User: The target is the molybdopterin synthase sulfur carrier subunit from an unclassified Ferrovum.

Target sequence: MNVTVKYFASLREKLNLSEEQLTLPQGVNQGDQLKAFLCLRGPQWQKVFQETGPLQIAINQERASWQDIFSDNDEIALFPPVTGG

Starting minibinder: SRVERIIELLRNADLGSKEDVERVKEEIVEILLEISKEEYFELMDRLLTAAENGYMPGAKIDLHWDAVSEARKRERARERARERGEHGEHHQ

A model of the two together, with the target as the first chain:
Amino acid sequence: MNVTVKYFASLREKLNLSEEQLTLPQGVNQGDQLKAFLCLRGPQWQKVFQETGPLQIAINQERASWQDIFSDNDEIALFPPVTGG
Amino acid sequence: SRVERIIELLRNADLGSKEDVERVKEEIVEILLEISKEEYFELMDRLLTAAENGYMPGAKIDLHWDAVSEARKRERARERARERGEHGEHHQ
């Protein structure tokens, strides 16, 4: 499964990465699984994801939950929390 | 620019006025239908950075997401109409 992942705001800055294309292993088709997969890259990714706070996700430019299933060729946006209330 | 136009619309929106909310949403939708992929990325990066730093209220970010959802809906409707209209021009 191939997806495009885009990083915004402080995530983009801290990772020094705005966008990438990923080939995901079978069984990685939800945001929480994607986050775990990215964290396997190493401690820098783990640290940035922890420092940025509870991340938000959008699928194909629509707000999503971490349990929503994405599909081949989907665009996944990851960004910091923006709503405090 | 298109990015600046949307940001200004959100900054000036009166969230207490139902009429203003609907007007601002529609204006943003119209711009989003013309926006390039690169402009959309810049827009979202600037909006989310502003919101993260406390310079844009979350309710205005919600309004923007509503406009994005409507623009996406119209794009899907255009795609369906184009698939139906491949054989000629009726009133496309």
């Amino acid at each position: 499964m191939n997806v495009t992942v885009k990083y915004f705001a402080s995530l983009r800055e801290k990772l020094n990465l705005s966008e990438e294309q990923l080939t995901l292993p079978q069984g990685v088709n939800q945001g929480d699984q994607l986050k775990a997969f990215l964290c396997l890259r190493g401690p820098q990714w783990q640290k940035v994801f922890q420092e940025t706070g509870p991340l938000q996700i959008a699928i194909n430019q629509e707000r999503a939950s971490w349990q929503d299933i994405f599909s081949d060729n989907d665009e996944i946006a990851l960004f910091p929390p923006v709503t405090g209330g | 620019s298109r990015v600046e136009r949307i940001i200004e619309l959100l900054r000036n929106a009166d969230l207490g006025s139902k009429e203003d909310v609907e007007r601002v949403k529609e204006e943003i939708v119209e711009i989003l239908l013309e926006i390039s992929k690169e402009e959309y990325f810049e827009l979202m990066d600037r909006l989310l950075t502003a919101a993260e730093n406390g310079y844009m209220p979350g309710a205005k970010i919600d309004l923007h997401w509503d406009a994005v959802s409507e623009a996406r809906k119209r794009e899907r409707a255009r795609e369906r109409a184009r698939e139906r209209g491949e054989h000629g021009e009726h009133h496309q």

All structures and effects here are computed predictions about the interface, not measurements.

The first round is V68T, where the binder's Val68 grazes the target's Gln61. What happens?

Advisor: Predicted affinity decreases sharply, and the binder has no reliable placement. So light a contact does not explain this, though threonine's polar hydroxyl may suit this helical site poorly. The starting design remains the reference.

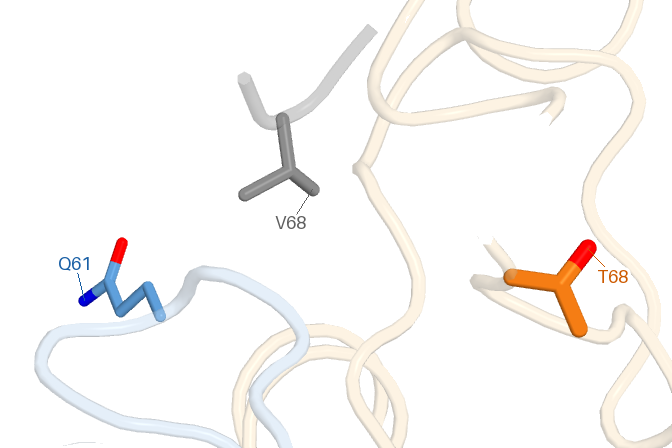
V68T overlaid on the reference pose near Gln61, with the old side chain gray, the new one orange and target residues blue. The close-ups each come from a single predicted structure, whose polar contacts are dashed; only those that persist from model to model count as bonds in the text.

User: What about F41D/R72Q? Phe41 rests against the target's Lys6 and Phe8, while Arg72 hydrogen-bonds to its Asn60 backbone and forms a salt bridge with Glu62.

Advisor: Predicted binding is greatly reduced, with no dependable complex. An aromatic ring and a positive charge disappear together, so neither substitution can be blamed alone.

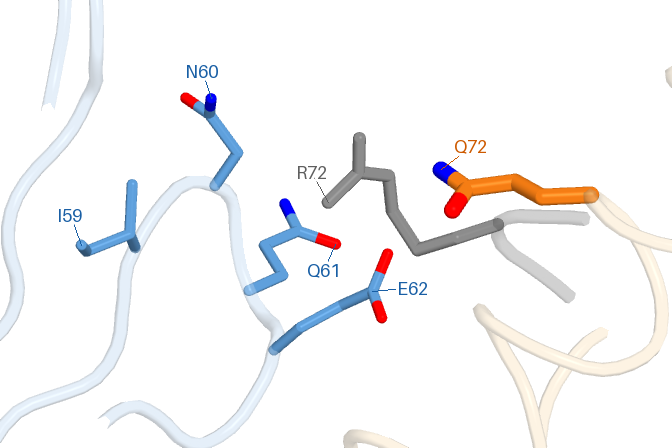
R72Q overlaid on the reference pose, beside target residues Asn60, Gln61 and Glu62.

User: Trp65 lies against the target's Ala58, Arg63 and Phe79. How does W65E fare?

Advisor: It is predicted to diminish binding severely, leaving the docking uncertain. Glutamate could in principle pair with Arg63, but it probably cannot replace a broad ring over this partly hydrophobic patch.

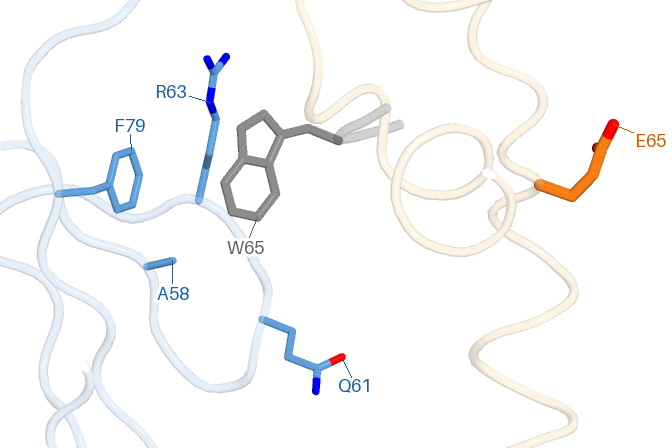
W65E overlaid on the reference pose, near the target's Ala58, Arg63 and Phe79.

User: And F41V, at the ring that meets the target's Lys6 and Phe8?

Advisor: Predicted affinity decreases steeply, and no convincing arrangement emerges. Hydrophobicity alone appears insufficient here: valine is short, branched near the backbone and a relatively poor helix former.

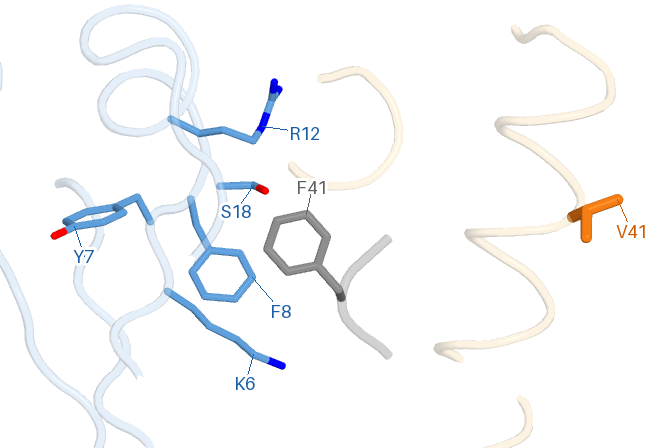
F41V overlaid on the reference pose, near the target's Lys6 and Phe8.

User: Tyr40, in the binder's third helix, contacts the target's Gln61. What does Y40F do?

Advisor: Predicted binding is improved, and this becomes the reference. Phe40 keeps the Gln61 contact. The binder's Phe41 now reaches Gln61 too, and Met44 meets the target's Phe79, although Leu48 loses the target's Val82. Removing the hydroxyl may let the helix settle more favorably.

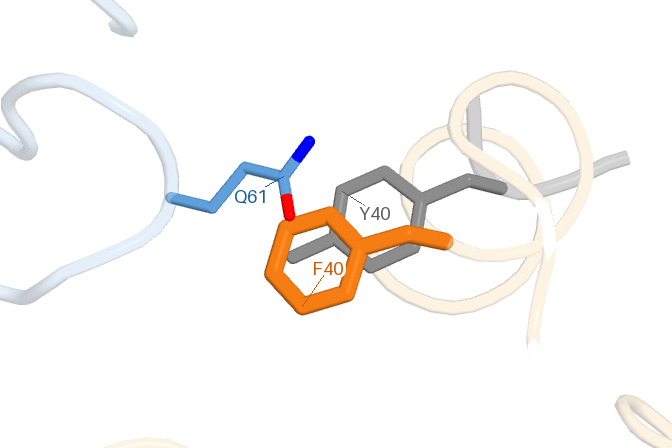
Y40F beside the target's Gln61.

User: In this reference, Phe41 touches the target's Lys6, Phe8, Gln61 and Glu75. What comes of F41H?

Advisor: A large decrease in predicted affinity, with no trustworthy binding position. Histidine's smaller, more polar ring may give up hydrophobic contact without gaining a compensating interaction.

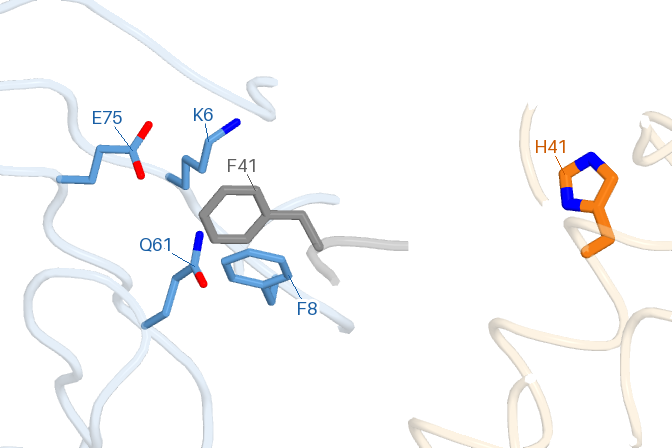
F41H overlaid on the reference pose, among the target's Lys6, Phe8, Gln61 and Glu75.

User: Gly58, in the binder's fourth helix, brushes the target's Val82 and Gly84. Does G58S matter?

Advisor: Predicted binding is essentially unchanged, so the reference stays. Serine nestles against Val82 and Thr83, which suggests that the target's tail can accommodate a small side chain but offers little in return.

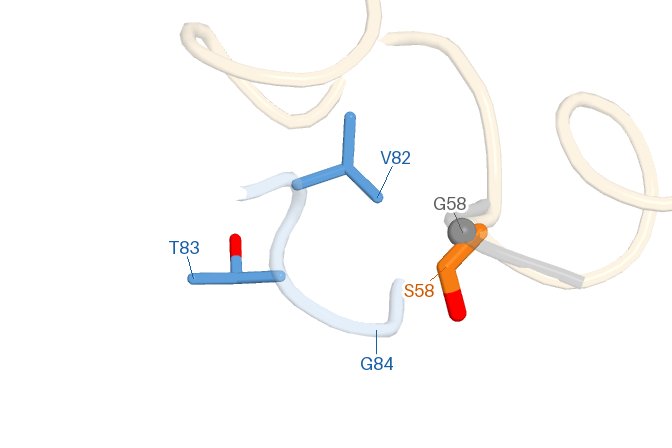
G58S beside the target's Val82, Thr83 and Gly84.

User: What about F41D alone, replacing the ring that touches the target's Lys6, Phe8, Gln61 and Glu75?

Advisor: Predicted affinity increases, and Asp41 joins Phe40 in the reference. It keeps contact with Lys6 and Phe8 and forms a salt bridge with Lys6, while the binder's Asp45 fits more closely against the target's Arg12. The new charge pair, unavailable to valine or neutral histidine, probably outweighs repulsion from the target's nearby Glu19. The earlier F41D/R72Q result could reflect either losing Arg72 or still having Tyr40.

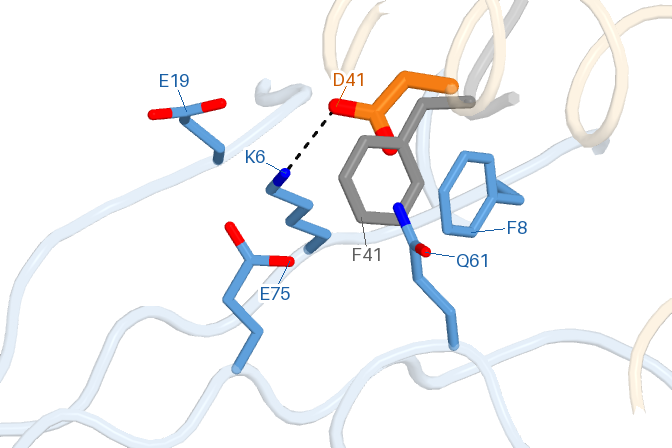
F41D among the target's Lys6, Phe8, Glu19, Gln61 and Glu75.

User: Next is E52S/V68F. Glu52 hydrogen-bonds to the backbone and side chain of the target's Ser10 and touches Pro80, while Val68 skims Gln61.

Advisor: The pair is predicted to diminish binding greatly. Ser52 makes no lasting contact, and Phe68 leans against Gln61. The binder's Trp65 loses touch with the target's Glu62, and its Lys37 approaches the target's like-charged Lys6. Losing the Ser10 hydrogen bonds is a plausible cause, but the bulk at 68 could contribute.

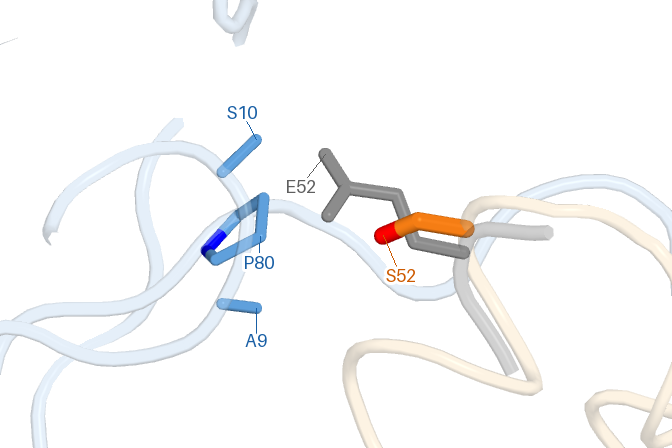
E52S near the target's Ala9, Ser10 and Pro80.

User: Trp65 currently contacts the target's Glu62, Arg63 and Phe79. What happens with W65Q?

Advisor: Predicted binding is strongly reduced, and the complex is poorly defined. Neutral glutamine shares glutamate's fate, so the problem is likely the missing ring rather than added charge.

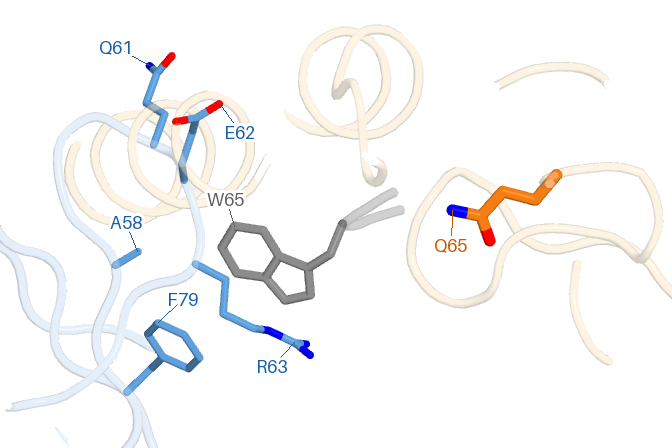
W65Q overlaid on the reference pose, near the target's Glu62, Arg63 and Phe79.

User: Asp45 touches the target's Phe8, hydrogen-bonds to its Ala9 backbone and forms a salt bridge with Arg12. How does D45E compare?

Advisor: Predicted affinity stays about level, and Asp45 is retained. Glutamate gives up the Phe8 contact but preserves the hydrogen bond and salt bridge, suggesting that the carboxylate matters more than its exact reach.

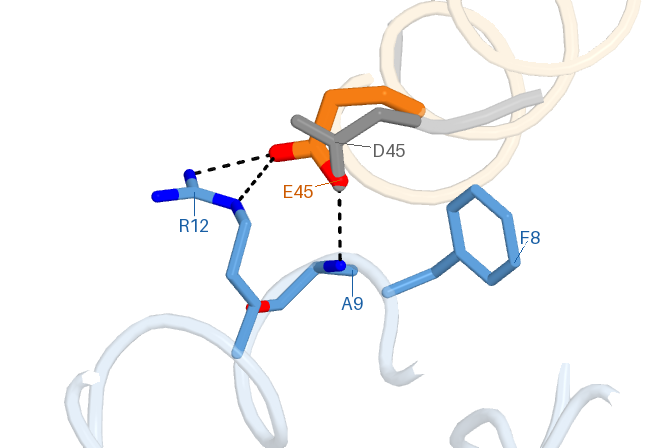
D45E beside the target's Phe8, Ala9 and Arg12.

User: Consider D41Y/W65F. Asp41 pairs with the target's Lys6, touches Phe8 and sits near Glu19, while Trp65 meets Glu62, Arg63 and Phe79.

Advisor: Together they are predicted to boost binding, and both enter the reference. Tyr41 spans Lys6, Phe8, Gln61 and Glu75, hydrogen-bonding to Glu75, while Phe65 keeps Arg63 and Phe79. The binder's Val68 gains firmer contact with Gln61, though Asp45 is less snug against the target's Arg12. Trading the Lys6 salt bridge for wider contact and no Glu19 repulsion may help, but the two substitutions' contributions cannot be separated.

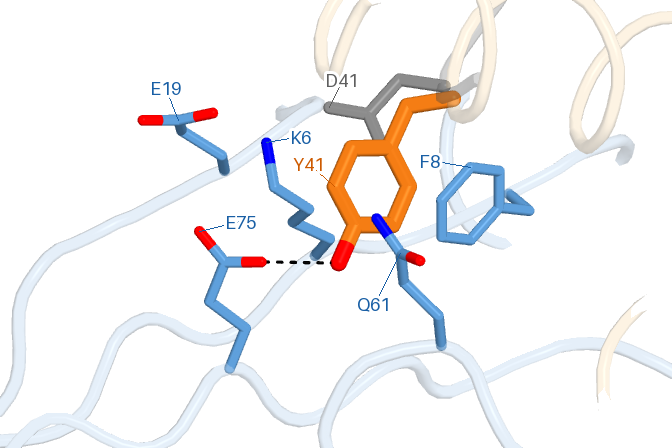
D41Y among the target's Lys6, Phe8, Glu19, Gln61 and Glu75.

User: What about Y41W/R72D? Tyr41 has those four contacts and its hydrogen bond to the target's Glu75, and Arg72 lies along the target's Glu62.

Advisor: Predicted affinity decreases substantially. Trp41 keeps all four contacts and adds Ala77 but loses the hydrogen bond, while Asp72 puts a negative charge beside Glu62. Either change could be responsible, and touching more residues evidently guarantees nothing.

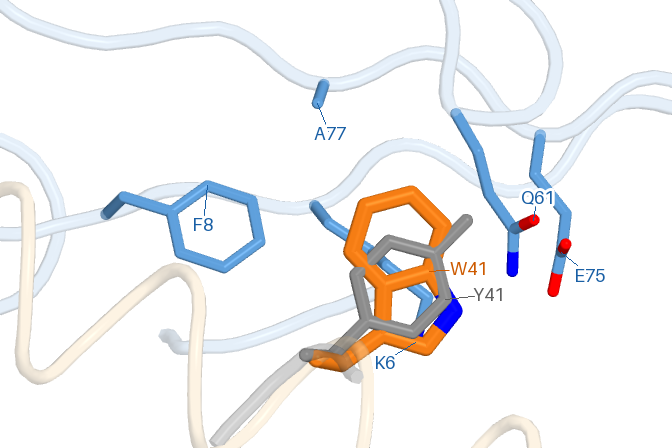
Y41W among the target's Lys6, Phe8, Gln61, Glu75 and Ala77.

User: Arg2, in the binder's first helix, has no persistent target contact. What does R2K do?

Advisor: Predicted binding is effectively unchanged. Lysine also stays clear of the target and preserves the charge, so the reference stands.

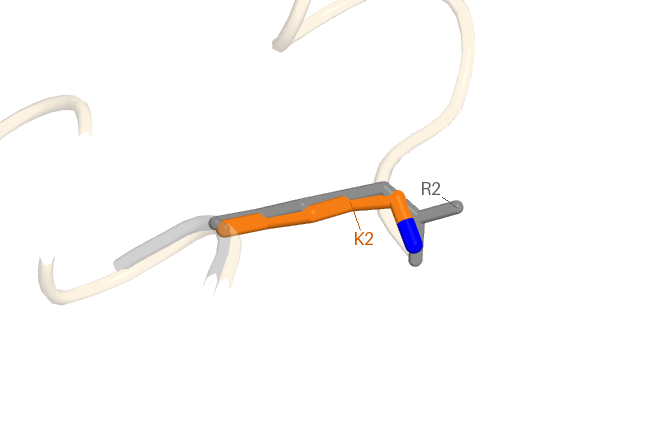
R2K, with no target residue close enough to be drawn.

User: And A59Y, where alanine lightly touches the target's terminal Gly84 and Gly85?

Advisor: Predicted affinity hardly moves, and Ala59 stays. Tyrosine finds no stable partner, perhaps because two terminal glycines offer no firm surface for a ring.

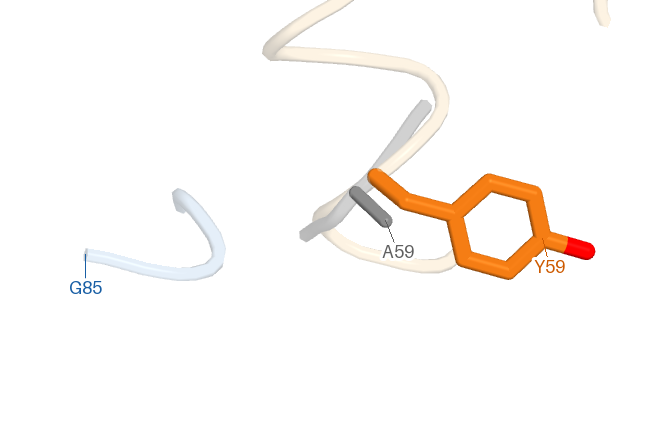
A59Y near the target's Gly85.

User: How about G58N/F65Y? The Gly58 backbone now hydrogen-bonds to that of the target's Thr83, and Phe65 contacts Arg63 and Phe79.

Advisor: Predicted binding is reduced. Asn58 touches Val82 and Thr83 without the backbone bond, Tyr65 keeps Arg63 but loses Phe79, and the binder's Val68 loses Gln61. The added hydroxyl may pull the ring off its hydrophobic partner, although asparagine could also shift the helix.

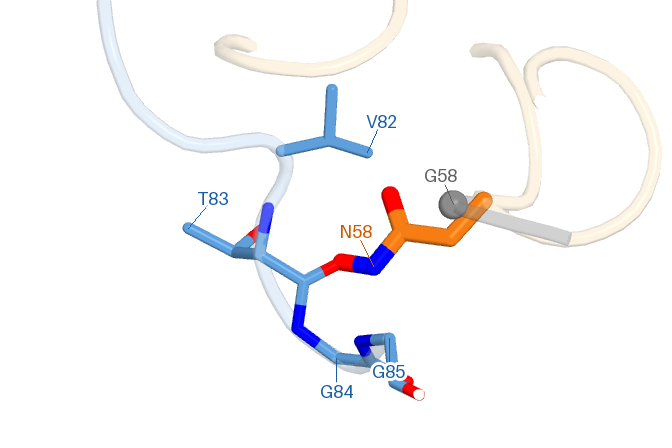
G58N beside the target's Val82, Thr83, Gly84 and Gly85.

User: Asp45 still engages the target's Phe8, Ala9 backbone and Arg12. What follows from D45T?

Advisor: Predicted affinity decreases dramatically, and the binder cannot be placed with confidence. Threonine cannot form the Arg12 salt bridge that both aspartate and glutamate make, which supports a need for negative charge here.

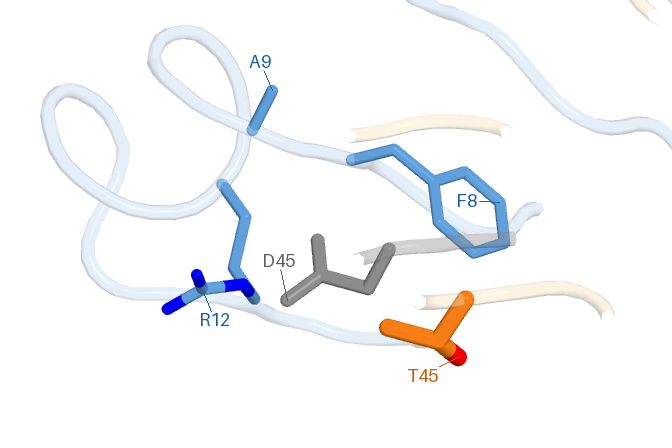
D45T overlaid on the reference pose, near the target's Phe8, Ala9 and Arg12.

User: What about E52F/G58H? Glu52 hydrogen-bonds to the target's Ser10 and touches Pro80, while Gly58 has its backbone bond to Thr83.

Advisor: This is predicted to diminish binding heavily, with no credible complex. Phenylalanine cannot reproduce the Ser10 hydrogen bonds, and histidine may crowd the target's tail. Their separate effects are unknown.

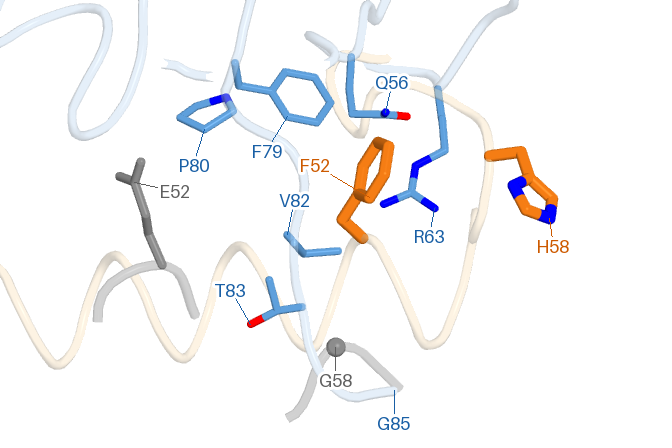
E52F/G58H overlaid on the reference pose, near the target's Pro80, Val82 and Thr83.

User: Which design comes out best overall, and what does this target want?

Advisor: The best carries Y40F/F41Y/W65F relative to the start, with greatly improved predicted binding and a confidently modelled interface.

Its sequence is: SRVERIIELLRNADLGSKEDVERVKEEIVEILLEISKEEFYELMDRLLTAAENGYMPGAKIDLHFDAVSEARKRERARERARERGEHGEHHQ

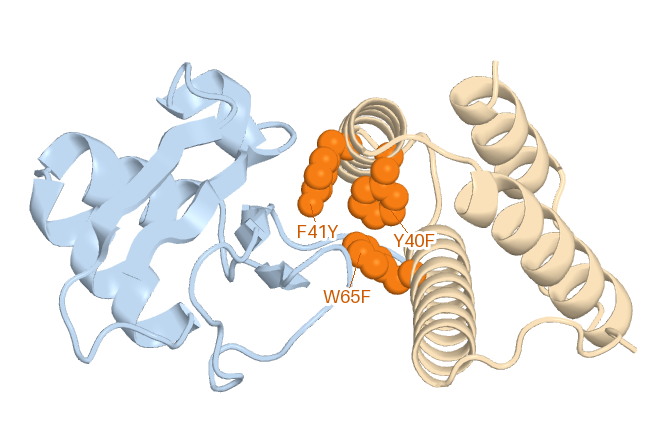
The final complex, with the target pale blue, the binder pale orange and side chains that differ from the start as orange spheres.

The predictions favor a hydrophobic center on the binder's third and fourth helices. Met44 and Leu48 cover the target's Phe8 and Phe79, and a ring at 65, phenylalanine or tryptophan, meets Arg63 and Phe79. Phe40 and Val68 contact the target's Gln61. Position 41 does well with a side chain that finds a polar partner: aspartate with the target's Lys6 or, in the best design, tyrosine with Glu75.

Around this center, they favor an acid at binder position 45 for the target's Arg12 and Ala9 backbone. The best design also keeps Glu52 for Ser10, Arg72 beside Glu62, and a small residue at 58 near Thr83. Its Lys37, Asp62 and Arg76 form salt bridges with the target's Glu75, Arg63 and Glu62, respectively, though these are never varied.

The predictions argue against valine or histidine at 41, threonine at 45 or 68, and glutamate or glutamine at 65. Replacing Glu52 or Arg72, or putting larger residues at 58, also looks unfavorable, but that evidence comes only from paired substitutions.